Substitutions in an antibody Fv against a Thalassoglobus BON domain protein

The target is a BON domain protein from Thalassoglobus, possibly a single domain of it: MAVLNLLNSPDKVRQPTKLNSAGQQICKSANAILNRQYVLGIQRLECLWENGKLTITGRVPLYYHKQLAQQLIMDANIGGIKLLVNEIEVC

The starting Fv, numbered sequentially along each chain, is: VH: EVQLVQSGAEVKKPGASVKVSCEASGYDIAIRHTNWVRQATGQGPEWMGWMLPLVGFTGYAQKFQGRVTLTGDTSISTAYMELSSLRSEDTAVYYCARFISNTGTRFIRAFGLWGRGTLVTVSS VL: DIVMTQSPSILSASVGDRVTITCRASQTIDDDLAWYQQKPAEAPKLLIYKASTLQSGVPSRFSGSGSGTEFTLTISSLQPDDFGIYYCQQYDSDPLNFGQGTKVEIK

Predicted complex (target, then binder):
């Protein structure tokens, strides 16, 4: 079972010259892609980056939204991502 | 209908720069990578880099790092490739290209859409 | 960088022949491989991606196989429109390298 408390880990050594990591830029790009379409159901989704894997999480009201978010990211084909994991919950 | 329309042939002298344009129609270039691939006569294609206009995210092949600049203007649906400090070995056809779309969860970085190519000739 | 090596460099064949082109990667690329056809004065045309998946609109006489480091493109019955140069391309990692090409020409 993977540990889920990594988000606030103080594993960042102070590195003032590394302002935009590849993971940060990839997640920024993914969020920009999702928000570009002005579809409210997908504007609050979150992206998590792990060594070639991008995970999308959050809640949407319709399966259409889950499918749209996935297709937008797959079509953007953001460099550095090998796999998309769609953990969006439809509720 | 989806297509890429490139600017016309260019003749340049060594040391100059060239800027090739690629106008996309039928899709939103802001949210899709535009790739640049060149091909010298009798040789295989050579990937140069990609750019995502929405956020200005770029990736360059190391061979071209420092000489190539990829940009875009989403208001006119156009991507640009600028190559500086030209040499005779930069004589090639330069293509813009876009990755295919798929419905899976694994990314596919194969080029499904290509411009017709722009011949750039570098000679004295 | 991953080096893609094709064989043969030139393949002479007749209409109706079964032809096979081989592509070798210098390290494993799983199935992250595409095949292209290029005719004179044209851009490359995508035939196959994911090693074996046919691109929409490509005739079924084209097929691909392989994974890891060894890949093949097969044309089951060569047609006049199939003469040209074929390239493999890996997309496992940057740079997105192509092979040097295999010219399929009329015998």
């Amino acid at each position: 079972m993977a540990v889920l408390n990594l988000l606030n880990s103080p594993d960042k050594v102070r590195q003032p010259t590394k302002l935009n990591s590849a993971g940060q830029q990839i997640c920024k790009s993914a969020n920009a892609i999702l928000n570009r379409q002005y579809v409210l159901g997908i504007q609050r989704l979150e992206c998590l980056w792990e060594n070639g894997k991008l995970t999308i999480t959050g809640r949407v009201p319709l399966y259409y939204h889950k499918q749209l978010a996935q297709q937008l990211i797959m079509d953007a084909n953001i460099g550095g991502i090998k796999l998309l994991v769609n953990e969006i919950e439809v509720c | 209908e989806v297509q890429l329309v490139q600017s016309g042939a260019e003749v340049k002298k060594p040391g100059a720069s060239v800027k090739v344009s690629c106008e996309a129609s039928g899709y939103d270039i802001a949210i899709r990578h535009t790739n640049w691939v060149r091909q010298a006569t009798g040789q295989g294609p050579e990937w140069m880099g990609w750019m995502l206009p929405l956020v200005g995210f770029t990736g360059y092949a190391q061979k071209f790092q420092g000489r190539v600049t990829l940009t875009g203007d989403t208001s006119i649906s156009t991507a640009y490739m600028e190559l500086s400090s030209l040499r005779s070995e930069d004589t090639a056809v330069y293509y813009c290209a876009r990755f295919i779309s798929n419905t899976g969860t694994r990314f596919i970085r194969a080029f499904g859409l290509w411009g017709r190519g722009t011949l750039v000739t570098v000679s004295s | 960088d991953i080096v893609m090596t094709q064989s043969p460099s030139i393949l002479s064949a007749s209409v109706g022949d079964r032809v096979t082109i081989t592509c070798r990667a210098s390290q494993t690329i799983d199935d992250d491989l595409a095949w292209y056809q290029q005719k004179p004065a044209e851009a490359p045309k995508l035939l196959i991606y994911k090693a074996s998946t046919l691109q929409s609109g490509v005739p079924s006489r084209f097929s691909g196989s392989g994974s890891g480091t060894e890949f093949t493109l097969t044309i089951s019955s060569l047609q006049p429109d199939d003469f040209g140069i074929y390239y493999c391309q890996q997309y496992d990692s940057d740079p997105l390298n192509f092979g040097q090409g295999t010219k399929v020409e009329i015998k």

None of these binders has been made or tested, and all structures and binding effects are computed predictions.

1. The first variant combines heavy Leu52 to Phe with light Asp92 to Asn, and predicted binding is level with the parent sequence. In CDR-H2, Leu52 only grazes target Ser29, whereas Phe rests against Ser29 and Ile33, although heavy Ile31 loses its own contact with Ile33. In CDR-L3, the neutral Asn keeps the backbone hydrogen bond to target Lys82 but gives up the salt bridge. Gains and losses may cancel, and neither substitution is kept.

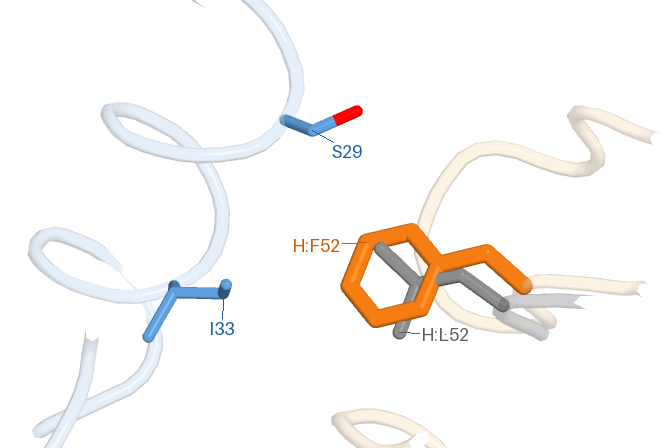
Heavy Leu52 to Phe beside target Ser29 and Ile33, with the old side chain in gray, the new one in orange and target residues in blue. In every panel, a dashed line is a polar contact in that particular model; the text goes by what most predictions agree on, which may be fewer bonds.

2. Once heavy Asp28 to Trp and heavy Arg109 to Tyr are in the sequence, predicted affinity is far lower, and the Fv cannot be placed with confidence. In the parent sequence, Asp28 of CDR-H1 pairs with target Arg36. Arg109 of CDR-H3 lies against target Gly79 and hydrogen bonds to Asn77 and the backbone of Ile78 and Ile81. Trp has no charge, and Tyr cannot match a guanidinium group's spread of donors, so either could be responsible.

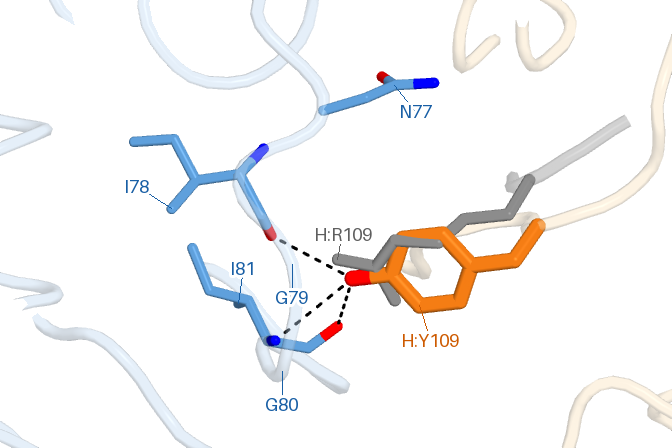
Heavy Arg109 to Tyr with the target loop from Asn77 to Ile81.

3. Carrying heavy Ile31 to His and heavy Leu54 to Trp, the Fv is predicted to bind worse than the parent sequence. Ile31 (CDR-H1) and Leu54 (CDR-H2) normally meet on target Ile33, with Leu54 also covering Ala32 and Arg36 of that helix. Trp retains only Ile33, and His merely brushes target Asp75. The pose shifts, breaking the heavy Asp28 salt bridge, which suggests that these rings fit the helix less well than aliphatic side chains.

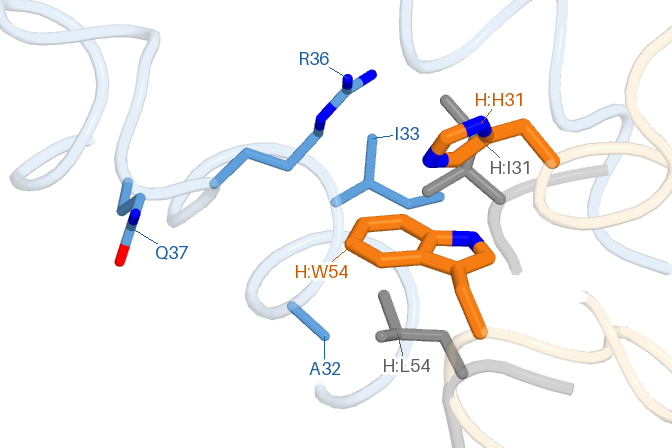
Heavy Leu54 to Trp and Ile31 to His near target Ala32, Ile33, Arg36 and Gln37.

4. For heavy Ile31 to Val with heavy Phe107 to Asp, the prediction is much weaker binding, with no reliable pose. Val only shortens the side chain facing target Ile33. Phe107, however, sits in CDR-H3 among target Ile73, Met74, Asn77, Ile81, Lys82, Leu83 and Leu84. Burying a carboxylate in this largely hydrophobic pocket should be costly, making Asp the likelier cause, although it is not tried alone.

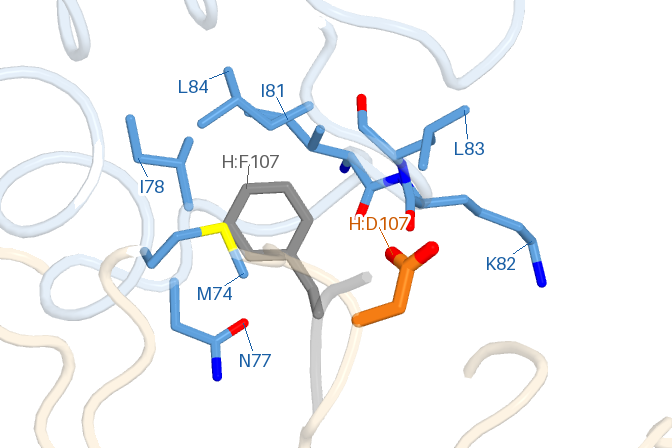
Heavy Phe107 to Asp, laid onto the parent sequence's pose, among target Met74, Asn77, Ile81, Lys82 and Leu84.

5. With heavy Leu54 to Gly alone, the computed result is parity with the parent sequence. The side-chain contacts with the target helix disappear, as does the heavy Asp28 salt bridge, but the Gly backbone hydrogen bonds to target Arg36. Heavy Ala30 now touches Arg36, and heavy Val55 reaches target Ala32. Neighbors can apparently compensate for a missing side chain here. Leu54 stays.

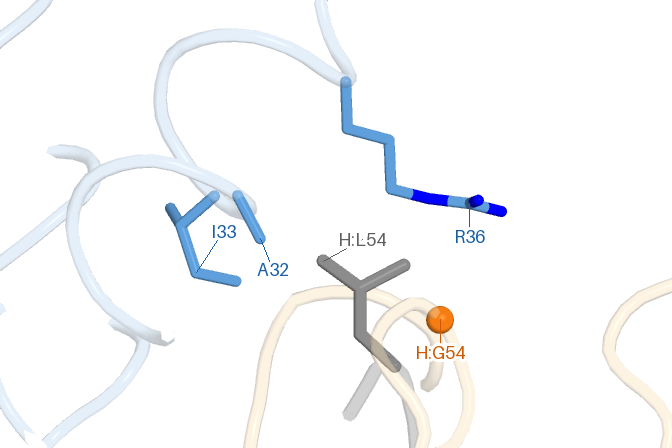
Heavy Leu54 to Gly facing target Ala32, Ile33 and Arg36.

6. Once heavy Arg106 to Lys and light Ser93 to Arg are introduced, predicted affinity is essentially unchanged. Lys keeps the positive charge and, like Arg, only skims target Met74, Lys82 and Leu83. Light position 93 makes no lasting contact with either side chain. The backbone hydrogen bond between heavy Phe107 and target Lys82 drops out without evident cost, hinting that the ring matters more. Neither substitution is retained.

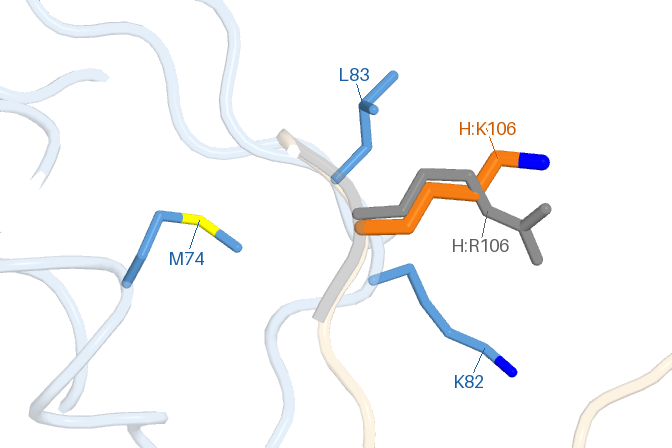
Heavy Arg106 to Lys near target Met74, Lys82 and Leu83.

7. Carrying heavy Ile108 to Thr and light Ser93 to Ala, the Fv is expected to bind like the parent sequence. Position 108 in CDR-H3 hydrogen bonds to target Asn77 through its backbone, and Thr, beta-branched like Ile, preserves this. Light position 93 again stays clear of the target. Heavy Arg109 loses its bond to Asn77, perhaps offset by heavy Asn102 engaging target Met74. The parent sequence stands.

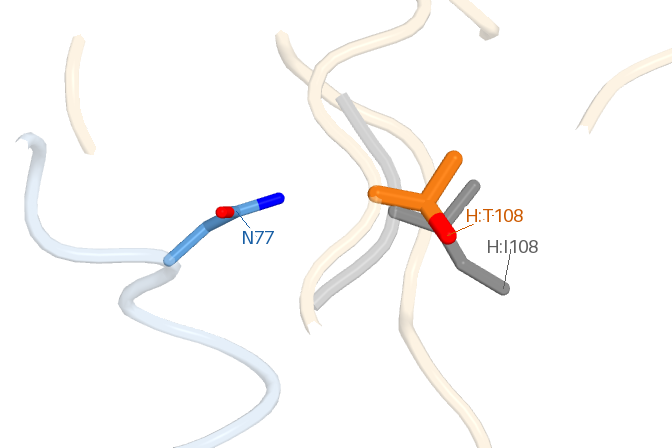
Heavy Ile108 to Thr beside target Asn77.

8. For heavy Leu52 to Phe with heavy Leu54 to Tyr, the prediction is reduced binding. Phe52 now lies against target Ala76, while Tyr54 abandons Leu's contacts with target Ala32, Ile33 and Arg36 and scarcely reaches Gln37. Phe52 was tolerated in variant 1, so suspicion falls on Tyr54 or on the pairing of two rings. Together with variants 3 and 5, this suggests that position 54 accepts losing bulk more readily than gaining it.

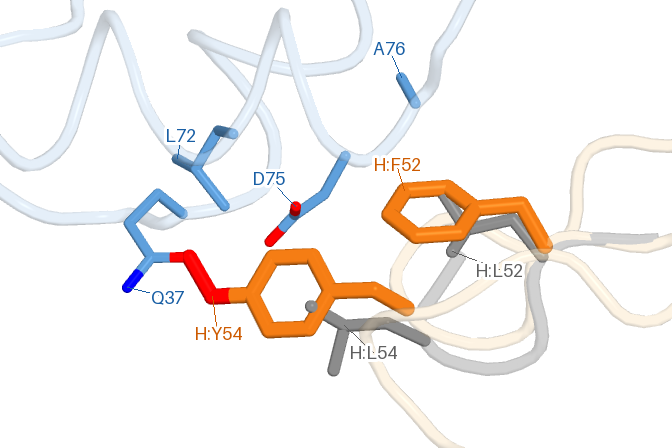
Heavy Leu54 to Tyr and Leu52 to Phe, with the parent Fv laid onto the new pose, near target Gln37, Leu72, Asp75 and Ala76.

9. With heavy Arg32 to Thr and heavy Ile108 to Trp, the computed result is a loss in binding relative to the parent sequence. Arg32 in CDR-H1 lies along target Asp75 and hydrogen bonds to its backbone, whereas the short Thr makes only glancing contact with Ala76. Heavy His33 also loses its bond to the Ala76 backbone. Trp108 keeps the backbone bond to target Asn77, so the contacts point toward position 32, though the bulk of Trp may contribute.

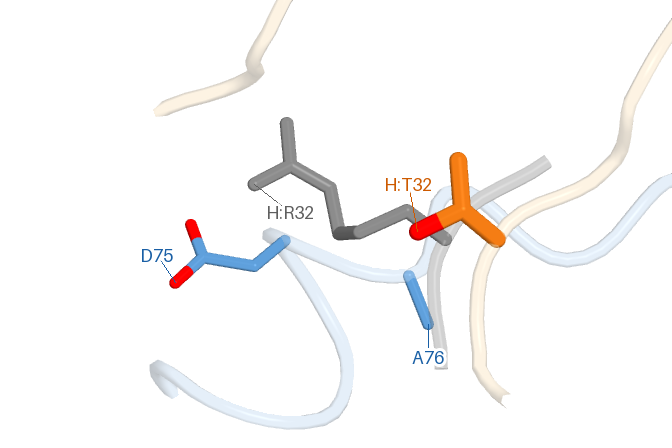
Heavy Arg32 to Thr beside target Asp75 and Ala76.

10. Once heavy Asn102 to Asp and heavy Phe107 to Tyr are in place, predicted affinity falls steeply. Tyr still touches target Met74, Asn77 and Ile81, but loses Ile73 and the stretch from Lys82 to Leu84, as though the pocket cannot accommodate its hydroxyl. Asn102, also in CDR-H3, only grazes target Gln71, Met74 and Asp75, and Asp grazes Met74 alone. Repulsion from target Asp75 could therefore share the blame.

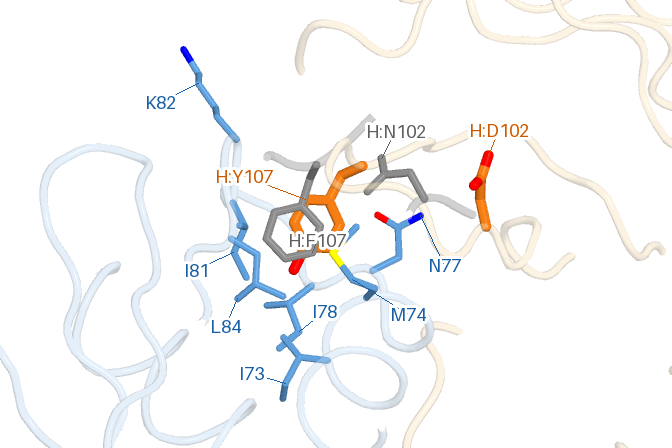
Heavy Phe107 to Tyr and Asn102 to Asp with target Ile73, Met74, Asn77, Ile81, Lys82 and Leu84.

11. Carrying heavy Phe99 to Ile, the Fv is predicted to bind about as well as the parent sequence. Phe99, at the base of CDR-H3, rests on target Asn77. Ile hardly reaches that residue, but heavy Arg109 now presses against it. An aromatic ring seems unnecessary here, although the substitution is not kept.

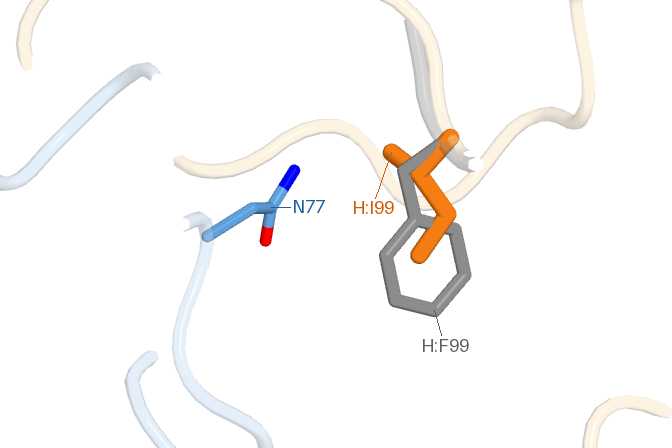
Heavy Phe99 to Ile beside target Asn77, with the parent Fv laid onto the new pose.

12. For heavy Ile108 to Pro, the prediction is weaker binding. The backbone bond to target Asn77 survives, presumably through the carbonyl, since Pro has no amide hydrogen. The pose shifts, however: heavy Thr105 loses its packing against target Leu84, heavy Phe107 its backbone bond to Lys82, and heavy His33 its bond to Ala76. Because Thr was tolerated, the likely problem is the constraint that Pro places on the loop.

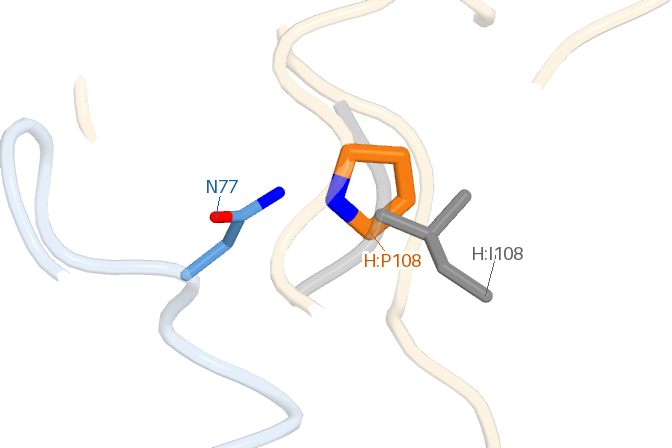
Heavy Ile108 to Pro beside target Asn77.

13. With heavy Phe57 to Tyr and heavy Phe99 to Leu, the computed result is a gain in binding, and this variant becomes the parent sequence. Tyr57 in CDR-H2 keeps the ring contacts with target Gln25, Ile26 and Ile78 and adds a hydrogen bond to the Gly79 backbone, plausibly through its hydroxyl. Leu99 maintains the packing on target Asn77 that Ile largely lost, and heavy Arg109 joins it there. Either substitution, or both, could supply the gain.

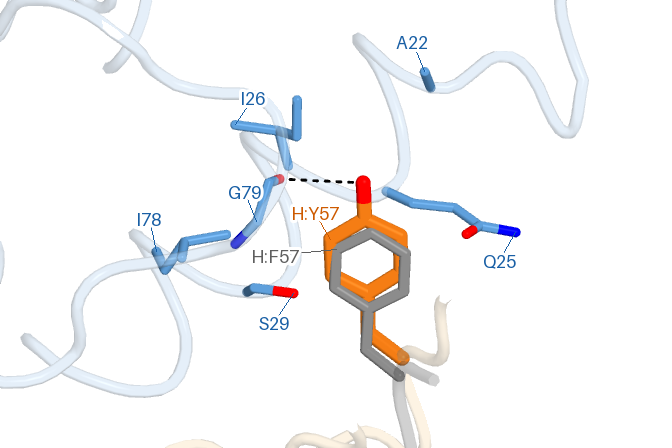
Heavy Phe57 to Tyr among target Gln25, Ile26, Ser29, Ile78 and Gly79.

14. Once heavy His33 to Ala and light Pro95 to Thr are added, predicted affinity is higher, and both are carried forward. In the parent sequence, His33 of CDR-H1 contacts target Ile78 and hydrogen bonds to the Gly79 backbone. Ala instead makes a backbone-to-backbone bond with target Ala76, while heavy Trp50 and Leu52 close onto Ile78. Removing the imidazole may let the target loop settle more snugly, even though heavy Tyr57 loses its bond to Gly79. Light position 95 has no stable target contact before or after, but an indirect contribution remains possible.

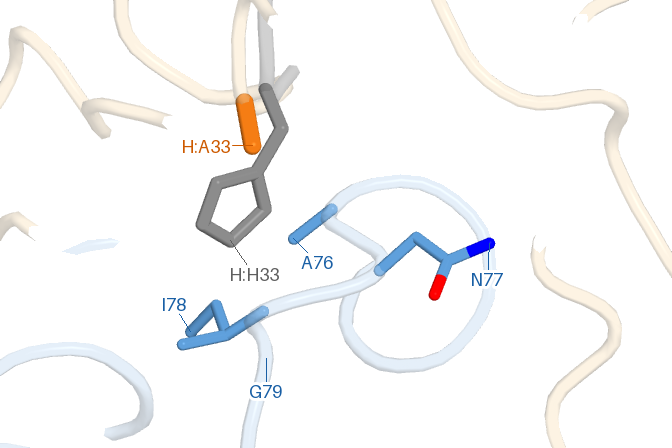
Heavy His33 to Ala beside target Ala76, Asn77, Ile78 and Gly79.

15. Carrying heavy Pro53 to Leu, the Fv is predicted to bind better than the parent sequence, and the substitution is kept. Neither side chain makes sustained contact with the target, so direct contacts do not explain the gain. The adjacent heavy Leu52 now reaches target Ile33, while a salt bridge between light Asp94 and target Lys82 is lost. Replacing Pro may allow CDR-H2 to adjust to the helix.

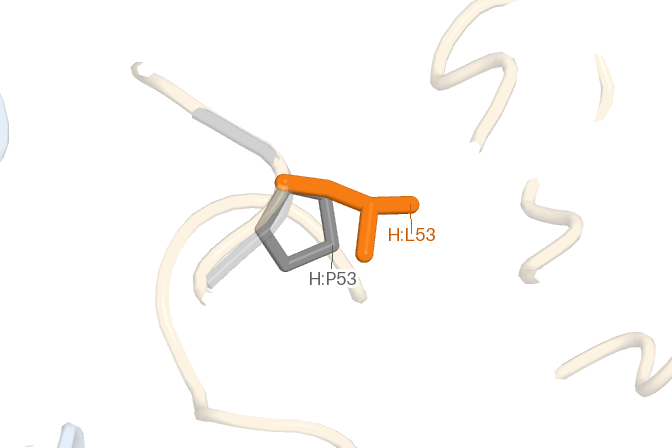
Heavy Pro53 to Leu, with no target residue near enough to be drawn.

The best design combines heavy Ala33, Leu53, Tyr57 and Leu99 with light Thr95. It has a confidently modelled interface and is predicted to bind far better than the starting Fv.

Its sequence is: VH: EVQLVQSGAEVKKPGASVKVSCEASGYDIAIRATNWVRQATGQGPEWMGWMLLLVGYTGYAQKFQGRVTLTGDTSISTAYMELSSLRSEDTAVYYCARLISNTGTRFIRAFGLWGRGTLVTVSS VL: DIVMTQSPSILSASVGDRVTITCRASQTIDDDLAWYQQKPAEAPKLLIYKASTLQSGVPSRFSGSGSGTEFTLTISSLQPDDFGIYYCQQYDSDTLNFGQGTKVEIK

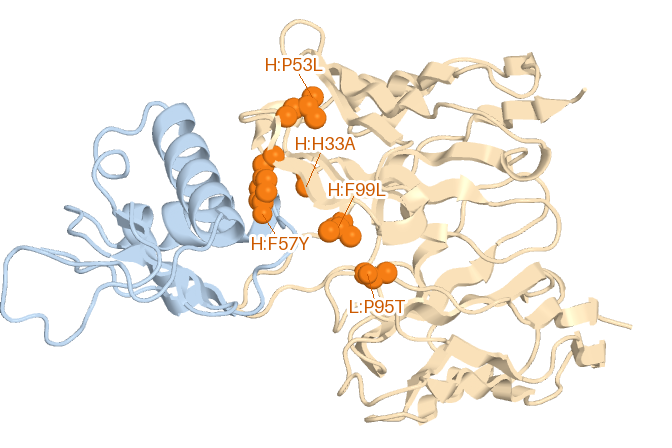
The final complex, with the target in pale blue, the Fv in pale orange and side chains that differ from the start as orange spheres.

The predictions favor an interface carried mainly by the heavy chain. Heavy Phe107 fills the hydrophobic pocket around target Ile73, Met74, Ile81 and Leu84, while heavy Thr105 pairs with the Leu84 backbone. The target loop from Asn77 to Ile81 appears to want polar partners, supplied by heavy Arg109 and the backbone of heavy Ile108, together with nonpolar cover from heavy Trp50, Leu52 and Leu99. A small residue at heavy 33 seems to suit this arrangement, as does a long Arg at heavy 32 reaching target Asp75.

Along the target helix from Gln25 to Arg36, the predictions favor a ring at heavy 57 and aliphatic side chains at heavy 31, 52, 54 and 55, with Leu preferred to Pro behind them at 53. The salt bridges from heavy Asp28 and light Asp92 look individually dispensable.

The clearest thing to avoid is Pro at heavy 108. Polar or charged groups at heavy 107, large aromatics at heavy 54, and replacement of heavy Arg32 or Arg109 also look unfavorable, although each of these inferences rests on variants with a second substitution.